# Mutational analysis of a nanobody designed against a flavin reductase-like protein

The target was a flavin reductase-like domain-containing protein from Actinomycetota, of which the sequence used may be one domain. The site spanned a helix, neighbouring loops and several strands.

Target sequence: MIDPVLKRSLGQMIKGVEVVGAHHEGVSRAFCSHWVTQVSFEEPIVMSSVSPKHDTYPLMVASGQFSVSILAGDQVDVGQYFSYPGRKFRYIADEYLDELPGSRLPVVRNCIAWLRCEIFQQMTMVDHELLFARVVEVGPGRLKEPPLLYSSRLGWRITGDKAREPGTSVRDALLERLAAAGFDAGPDDDGDDA

Starting nanobody (VHH, 122 residues): ELQLVESGGGLVQAGGSLTVSCAASGRTISNFFMAWSRQAPGKERELVAGILSGDYAIYADTVKGRFTISRDNAKNTLYLQMNSLKPEDTAMYYCAAYSLSRTEGNGLLEYWGQGTQVTVSG

Co-folded model of the target and the binder:
Amino acid sequence: MIDPVLKRSLGQMIKGVEVVGAHHEGVSRAFCSHWVTQVSFEEPIVMSSVSPKHDTYPLMVASGQFSVSILAGDQVDVGQYFSYPGRKFRYIADEYLDELPGSRLPVVRNCIAWLRCEIFQQMTMVDHELLFARVVEVGPGRLKEPPLLYSSRLGWRITGDKAREPGTSVRDALLERLAAAGFDAGPDDDGDDA
Amino acid sequence: ELQLVESGGGLVQAGGSLTVSCAASGRTISNFFMAWSRQAPGKERELVAGILSGDYAIYADTVKGRFTISRDNAKNTLYLQMNSLKPEDTAMYYCAAYSLSRTEGNGLLEYWGQGTQVTVSG
Repeated sequence: MIDPVLKRSLGQMIKGVEVVGAHHEGVSRAFCSHWVTQVSFEEPIVMSSVSPKHDTYPLMVASGQFSVSILAGDQVDVGQYFSYPGRKFRYIADEYLDELPGSRLPVVRNCIAWLRCEIFQQMTMVDHELLFARVVEVGPGRLKEPPLLYSSRLGWRITGDKAREPGTSVRDALLERLAAAGFDAGPDDDGDDA
Repeated sequence: ELQLVESGGGLVQAGGSLTVSCAASGRTISNFFMAWSRQAPGKERELVAGILSGDYAIYADTVKGRFTISRDNAKNTLYLQMNSLKPEDTAMYYCAAYSLSRTEGNGLLEYWGQGTQVTVSG
């Protein structure tokens, strides 16, 4: 039994909204995912967590690659369309998708940007498969548009507000607190880790 | 090391049925995404059907409702039951196995058989 407090707490995690697509030998499928994330700085590595019940998953396996289309805040209809398991709506997906030359991967028309990702490793995580991939190609689109966001508590969201008031510095305030407490901050040693 | 050998192809009249089989050796097929693909002369190879471990199968739109993929892990064999065959189903049918690496390296492992010919007349 899932603890209601745990479920509510997890539901506050804000996630991106991406459409993950795959193509293999003339068959294309795509789904809306909230479980794609960048996991490395030195190499452009992303992870996609995917249920093997999605029609897209076996095509990701068979081709060894997938696309990621980053949705803009004005693309809730696209996110909603690809969130429903796609058999009823498969044939109208062409309205939303372009096909990449060469790979034939489906990508969302007019998205913020799309990524072509080549899988190098898979891990099973209970009811999902974690697919680790290098980004090997990017198609920029509407890069200045605010991205679409999601959480199970808040639903579809876009960001437009800054969290920090203009003209304030969290770093300066923290350094002031350290000095008042008698700590020498020392040489500026970038102790933060990404 | 995984080896795949197709069999069961042949000549069949339109509207008829045929089962093709893929016998695997060297490794078990239980951990692979197993698939049938086909290629007609002058055309690109296309996915016909695939099956993951368990019950989940996917089909190309052109064969859905007419073809059924299945596997027997104990016999290490993959099957494709083809019903209501049409002349456009005429092709060389290939068995394929796909897996992704569980360790860093080349991500995709794929294996292919030599194919079995299916010809639909009429």

All structures and binding outcomes described here were predicted by computation, and none came from an experiment. Residues are numbered sequentially along each chain, not by an antibody scheme.

In the starting model, the binder's CDR1 and CDR2 covered the target helix around P58, while CDR3 lay along the target strand from I119 to T124 and the framework engaged target E25. Each variant was built on and compared with the current lead, initially this starting design.

## F33->V/T103->N

Binder F33 in CDR1 rested on target P58 and A62, while T103 in CDR3 grazed target F120 and Q121. The variant ranked far lower. The pose shifted, V33 met target P58 and V61, and N103 had no stable partner. The smaller valine may have reseated the binder on the helix, although neither mutation was tested alone.

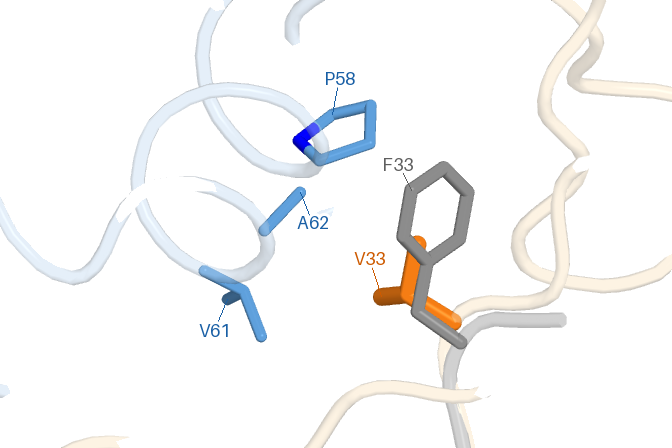
F33->V beside target P58, V61 and A62, with the old side chain gray, the new one orange and target residues blue. Only one of the repeated predictions is pictured each time, with dashes for its possible hydrogen bonds; the text follows the consensus of the predictions, so the two can differ.

## S101->G/E104->R

In CDR3, S101 shared a backbone hydrogen bond with target Q122, and E104 lay against target F120 while forming a salt bridge with target R134. Together the mutations were predicted to be harmful. G101 only brushed target Q122, and R104 only brushed target Q121. Added flexibility and the reversed charge may have loosened the loop in this background.

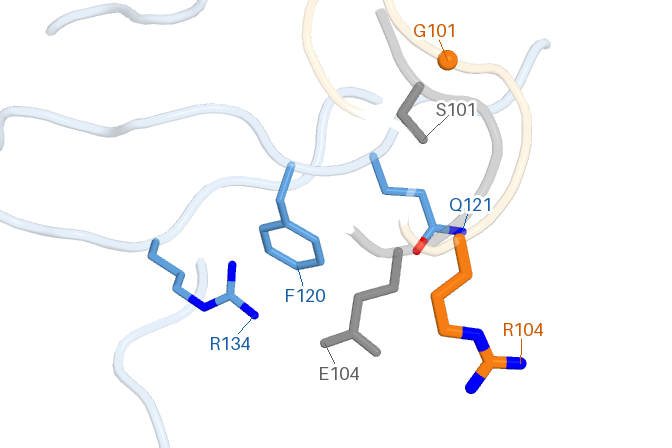
E104->R and S101->G near target F120, Q121 and R134.

## S101->G

This variant changed only binder S101, the backbone partner of target Q122. It scored far below the current lead, and no reliable binding pose emerged. Glycine can make the same backbone bond, so the cost probably lay in the conformation of this version of CDR3.

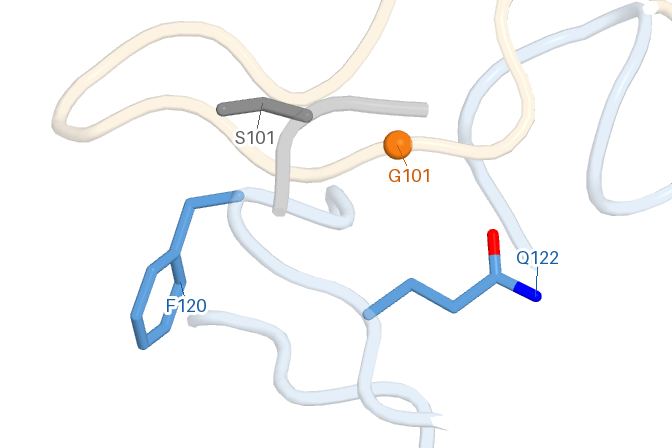
S101->G laid onto the earlier pose, with target F120 and Q122.

## I58->L/L100->F/R102->T

I58 in CDR2 contacted target P58 and L59. In CDR3, L100 sat among target V61, I119 and Q122, while R102 touched target Q122, hydrogen-bonded to Q121 and T124, and paired with E129. The combination was expected to hurt greatly. The binder could not be placed with confidence. Phenylalanine may have crowded its niche, and threonine lacks arginine's reach and charge, but these effects were not separated.

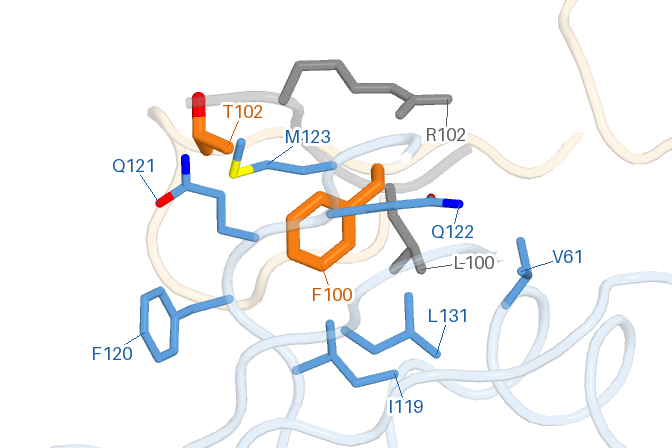
R102->T and L100->F laid onto the earlier pose, near target V61, I119, Q121 and Q122.

## I58->Y/G105->E

Binder I58 lay on target P58 and L59, whereas G105 in CDR3 scarcely reached target F120. Replacing both was predicted to be very harmful and left the pose uncertain. Tyrosine may have been too bulky beside the helix, or the loop may have needed glycine's backbone freedom.

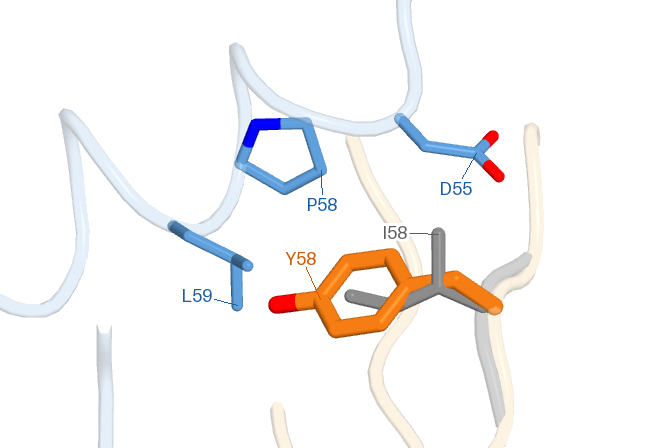
I58->Y laid onto the earlier pose, with target D55, P58 and L59.

## Y59->F/T103->V

Y59 in CDR2 made marginal contact with target R29, as binder T103 did with target F120 and Q121. This pair ranked far below the current lead. F59 made a backbone hydrogen bond to target R29 and binder R102 reached target I119, but V103 had no steady contact. CDR3 also lost its hydrogen bonds to target Q122 and T124 and the packing of E104 on target F120, suggesting that peripheral residues helped to position the loop.

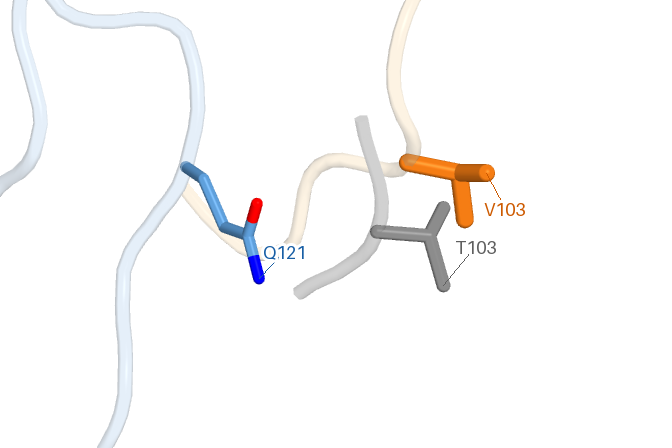
T103->V beside target Q121.

## F33->W/S101->Y/R102->I

Binder F33 covered target P58 and A62, S101 bonded to the backbone of target Q122, and R102 engaged target Q121, Q122, T124 and E129. The variant scored far below the current lead, with no dependable pose. Two larger aromatics may have been hard to accommodate, and isoleucine could not reproduce arginine's polar side-chain contacts.

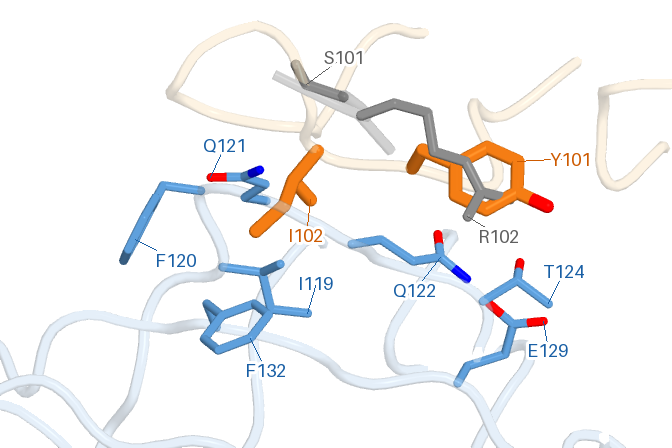
R102->I and S101->Y laid onto the earlier pose, near target Q121, Q122, T124 and E129.

## S99->V/S101->Y

S99 in CDR3 lightly touched target V61, and binder S101 paired with target Q122. Exchanging both serines was expected to hurt severely. No convincing complex was predicted, perhaps because bulkier side chains kept CDR3 from settling against the strand.

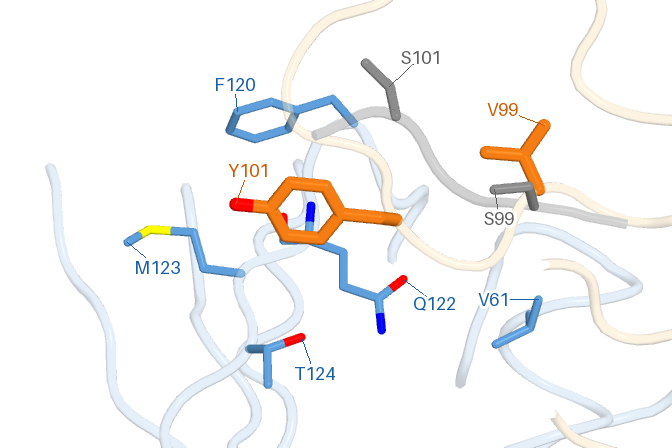
S101->Y and S99->V laid onto the earlier pose, near target V61, Q122 and M123.

## L100->I/S101->G/E104->R

Binder L100 contacted target V61, I119 and Q122, S101 bonded to target Q122, and E104 engaged target F120 and R134. This variant ranked higher and became the current lead, carrying all three mutations forward.

I100 kept leucine's partners and added target Q121, while G101 retained the backbone bond. R104 lay on target F120 and formed a salt bridge with target E43, despite the nearby positive charge of target R134. Binder L108 also gained contact with target G64. Only L100->I distinguished this variant from the unfavourable S101->G/E104->R pair, so isoleucine made the difference in this background. Its β-branched side chain may have restrained the backbone next to the glycine.

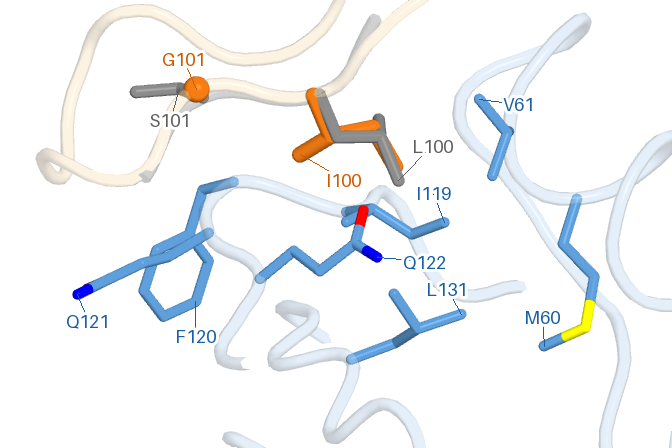
L100->I and S101->G among target V61, I119, Q121 and Q122.

## I58->R

In the current lead, binder I58 rested against target D55, P58 and L59. Arginine here was predicted to be strongly harmful, and the pose became unreliable. A long, charged side chain probably suited this largely nonpolar patch poorly, and target R29, R87 and R90 may have repelled it.

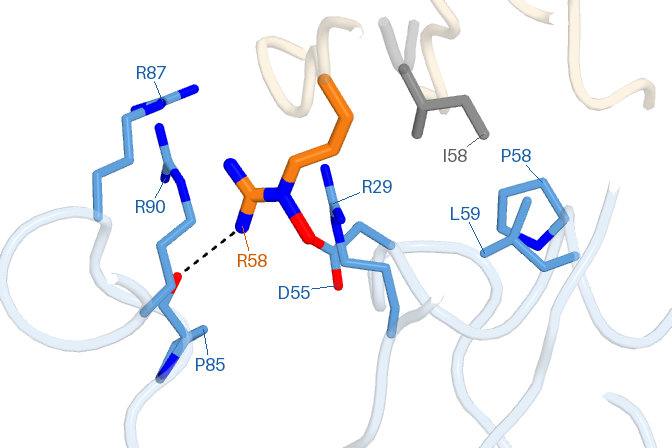
I58->R with target D55, P58, L59, R29, R87 and R90.

## Y59->F/S99->G/I100->L

Binder Y59 and S99 grazed target R29 and V61, respectively, while I100 fitted among target V61, I119, Q121 and Q122. The variant ranked far lower and could not be positioned confidently. Leucine beside G101 had fared poorly before, and another glycine may have loosened CDR3 further, although Y59->F could also have contributed.

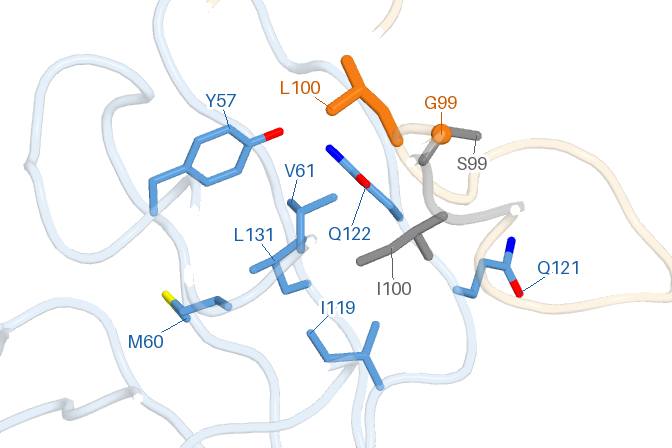
I100->L and S99->G near target V61, I119, Q121 and Q122.

## F33->L/A57->T

Binder F33 lay over target P58 and A62, whereas A57 in CDR2 had no consistent target contact. The pair was expected to help, and both mutations entered the current lead. L33 kept those helix contacts and added target V61, while T57 stayed off the interface. Elsewhere, binder L52 reached target P52 and binder D61 formed a salt bridge with target R29. Leucine may have followed the helix surface better than a flat ring, though an indirect effect of T57 could not be excluded.

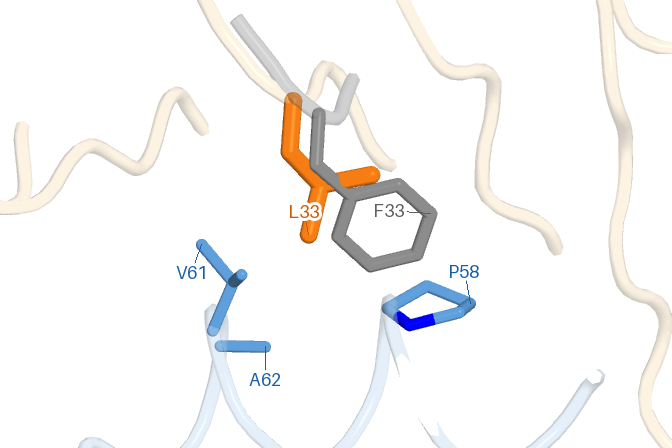
F33->L against target P58, V61 and A62.

## L33->A/N106->G/L109->Q

Binder L33 spanned target P58, V61 and A62. In CDR3, N106 skimmed target F120 and L109 had no steady target partner. The result scored far below the current lead, without a trustworthy pose. Alanine was probably too short to cover the helix, and the other mutations may have disturbed CDR3.

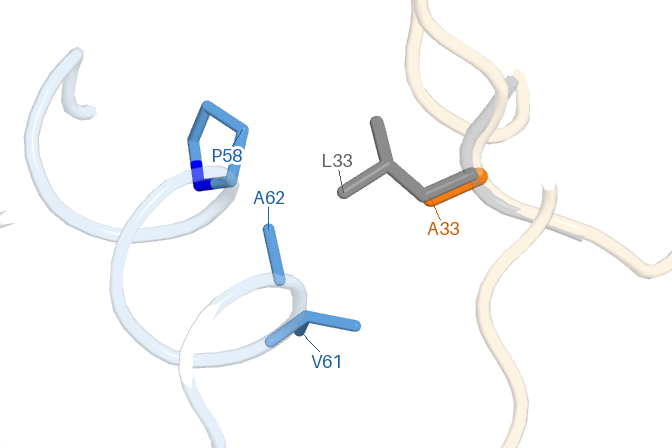
L33->A laid onto the earlier pose, with target P58, V61 and A62.

## Y56->I/I100->H

Y56 in CDR2 leaned on target K53, and binder I100 contacted target V61, I119, Q121 and Q122. These mutations were predicted to be very harmful. I56 still met target K53. H100 touched target V61 and I119 and hydrogen-bonded to the V61 backbone, but no longer packed against Q121 or Q122.

Binder R102 gained a hydrogen bond to the backbone of target Q122, yet binder L52 lost target P52 and P58, and binder L108 lost target G64. The new polar bonds apparently did not compensate for the lost packing.

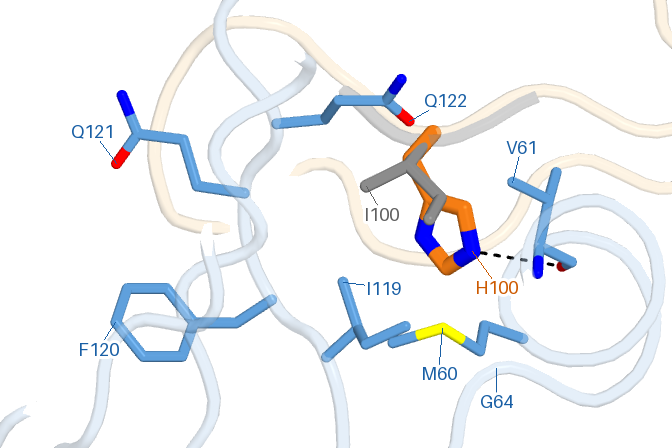
I100->H among target V61, G64, I119, Q121 and Q122.

## L52->T

L52 in CDR2 contacted target P52, Y57 and P58. With threonine in its place, the variant scored above the current lead and replaced it. T52 kept target Y57 and P58 but gave up P52, so the contacts alone did not explain the gain. A smaller, partly polar residue may have suited this end of the helix.

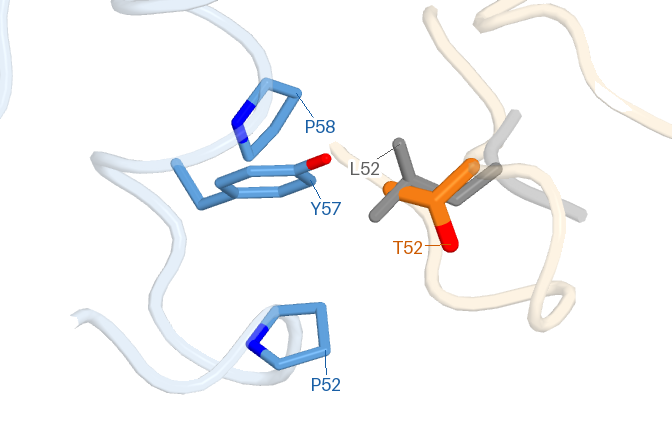
L52->T beside target P52, Y57 and P58.

## F33->L/L52->T/A57->T/L100->I/S101->G/E104->R

The best design combined these six mutations. It ranked far higher than the starting nanobody, and its interface was predicted with confidence.

Final sequence: ELQLVESGGGLVQAGGSLTVSCAASGRTISNFLMAWSRQAPGKERELVAGITSGDYTIYADTVKGRFTISRDNAKNTLYLQMNSLKPEDTAMYYCAAYSIGRTRGNGLLEYWGQGTQVTVSG

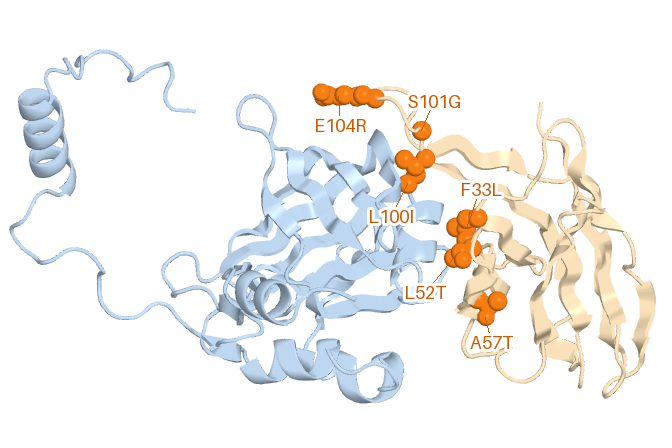
The final complex, with the target pale blue, the binder pale orange and side chains that differ from the start as orange spheres.

## What the predictions favoured

Against the target helix, the predictions favoured medium-sized aliphatic side chains at binder positions 33 (leucine) and 58 (isoleucine), with the smaller threonine at 52. Between helix and strand, they favoured isoleucine at binder position 100. Along the strand, the preferred CDR3 kept a backbone bond from position 101 to target Q122 and bonds from R102 to target Q121 and T124. Binder G101 and R104, the latter paired with target E43, were favoured only alongside I100.

Other modelled contacts were retained but never varied. Binder S37, R45 and L47 held target E25, binder D61 paired with target R29 and R90, and binder Y98 engaged target H24 and A62.

The clearest choices to avoid in the binder were arginine at 58 and glycine at 101 beside L100. Aromatics at 58, 100 or 101, small residues or tryptophan at 33, and replacements of Y59, R102 or T103 also appeared only in low-ranking variants, although always together with other mutations.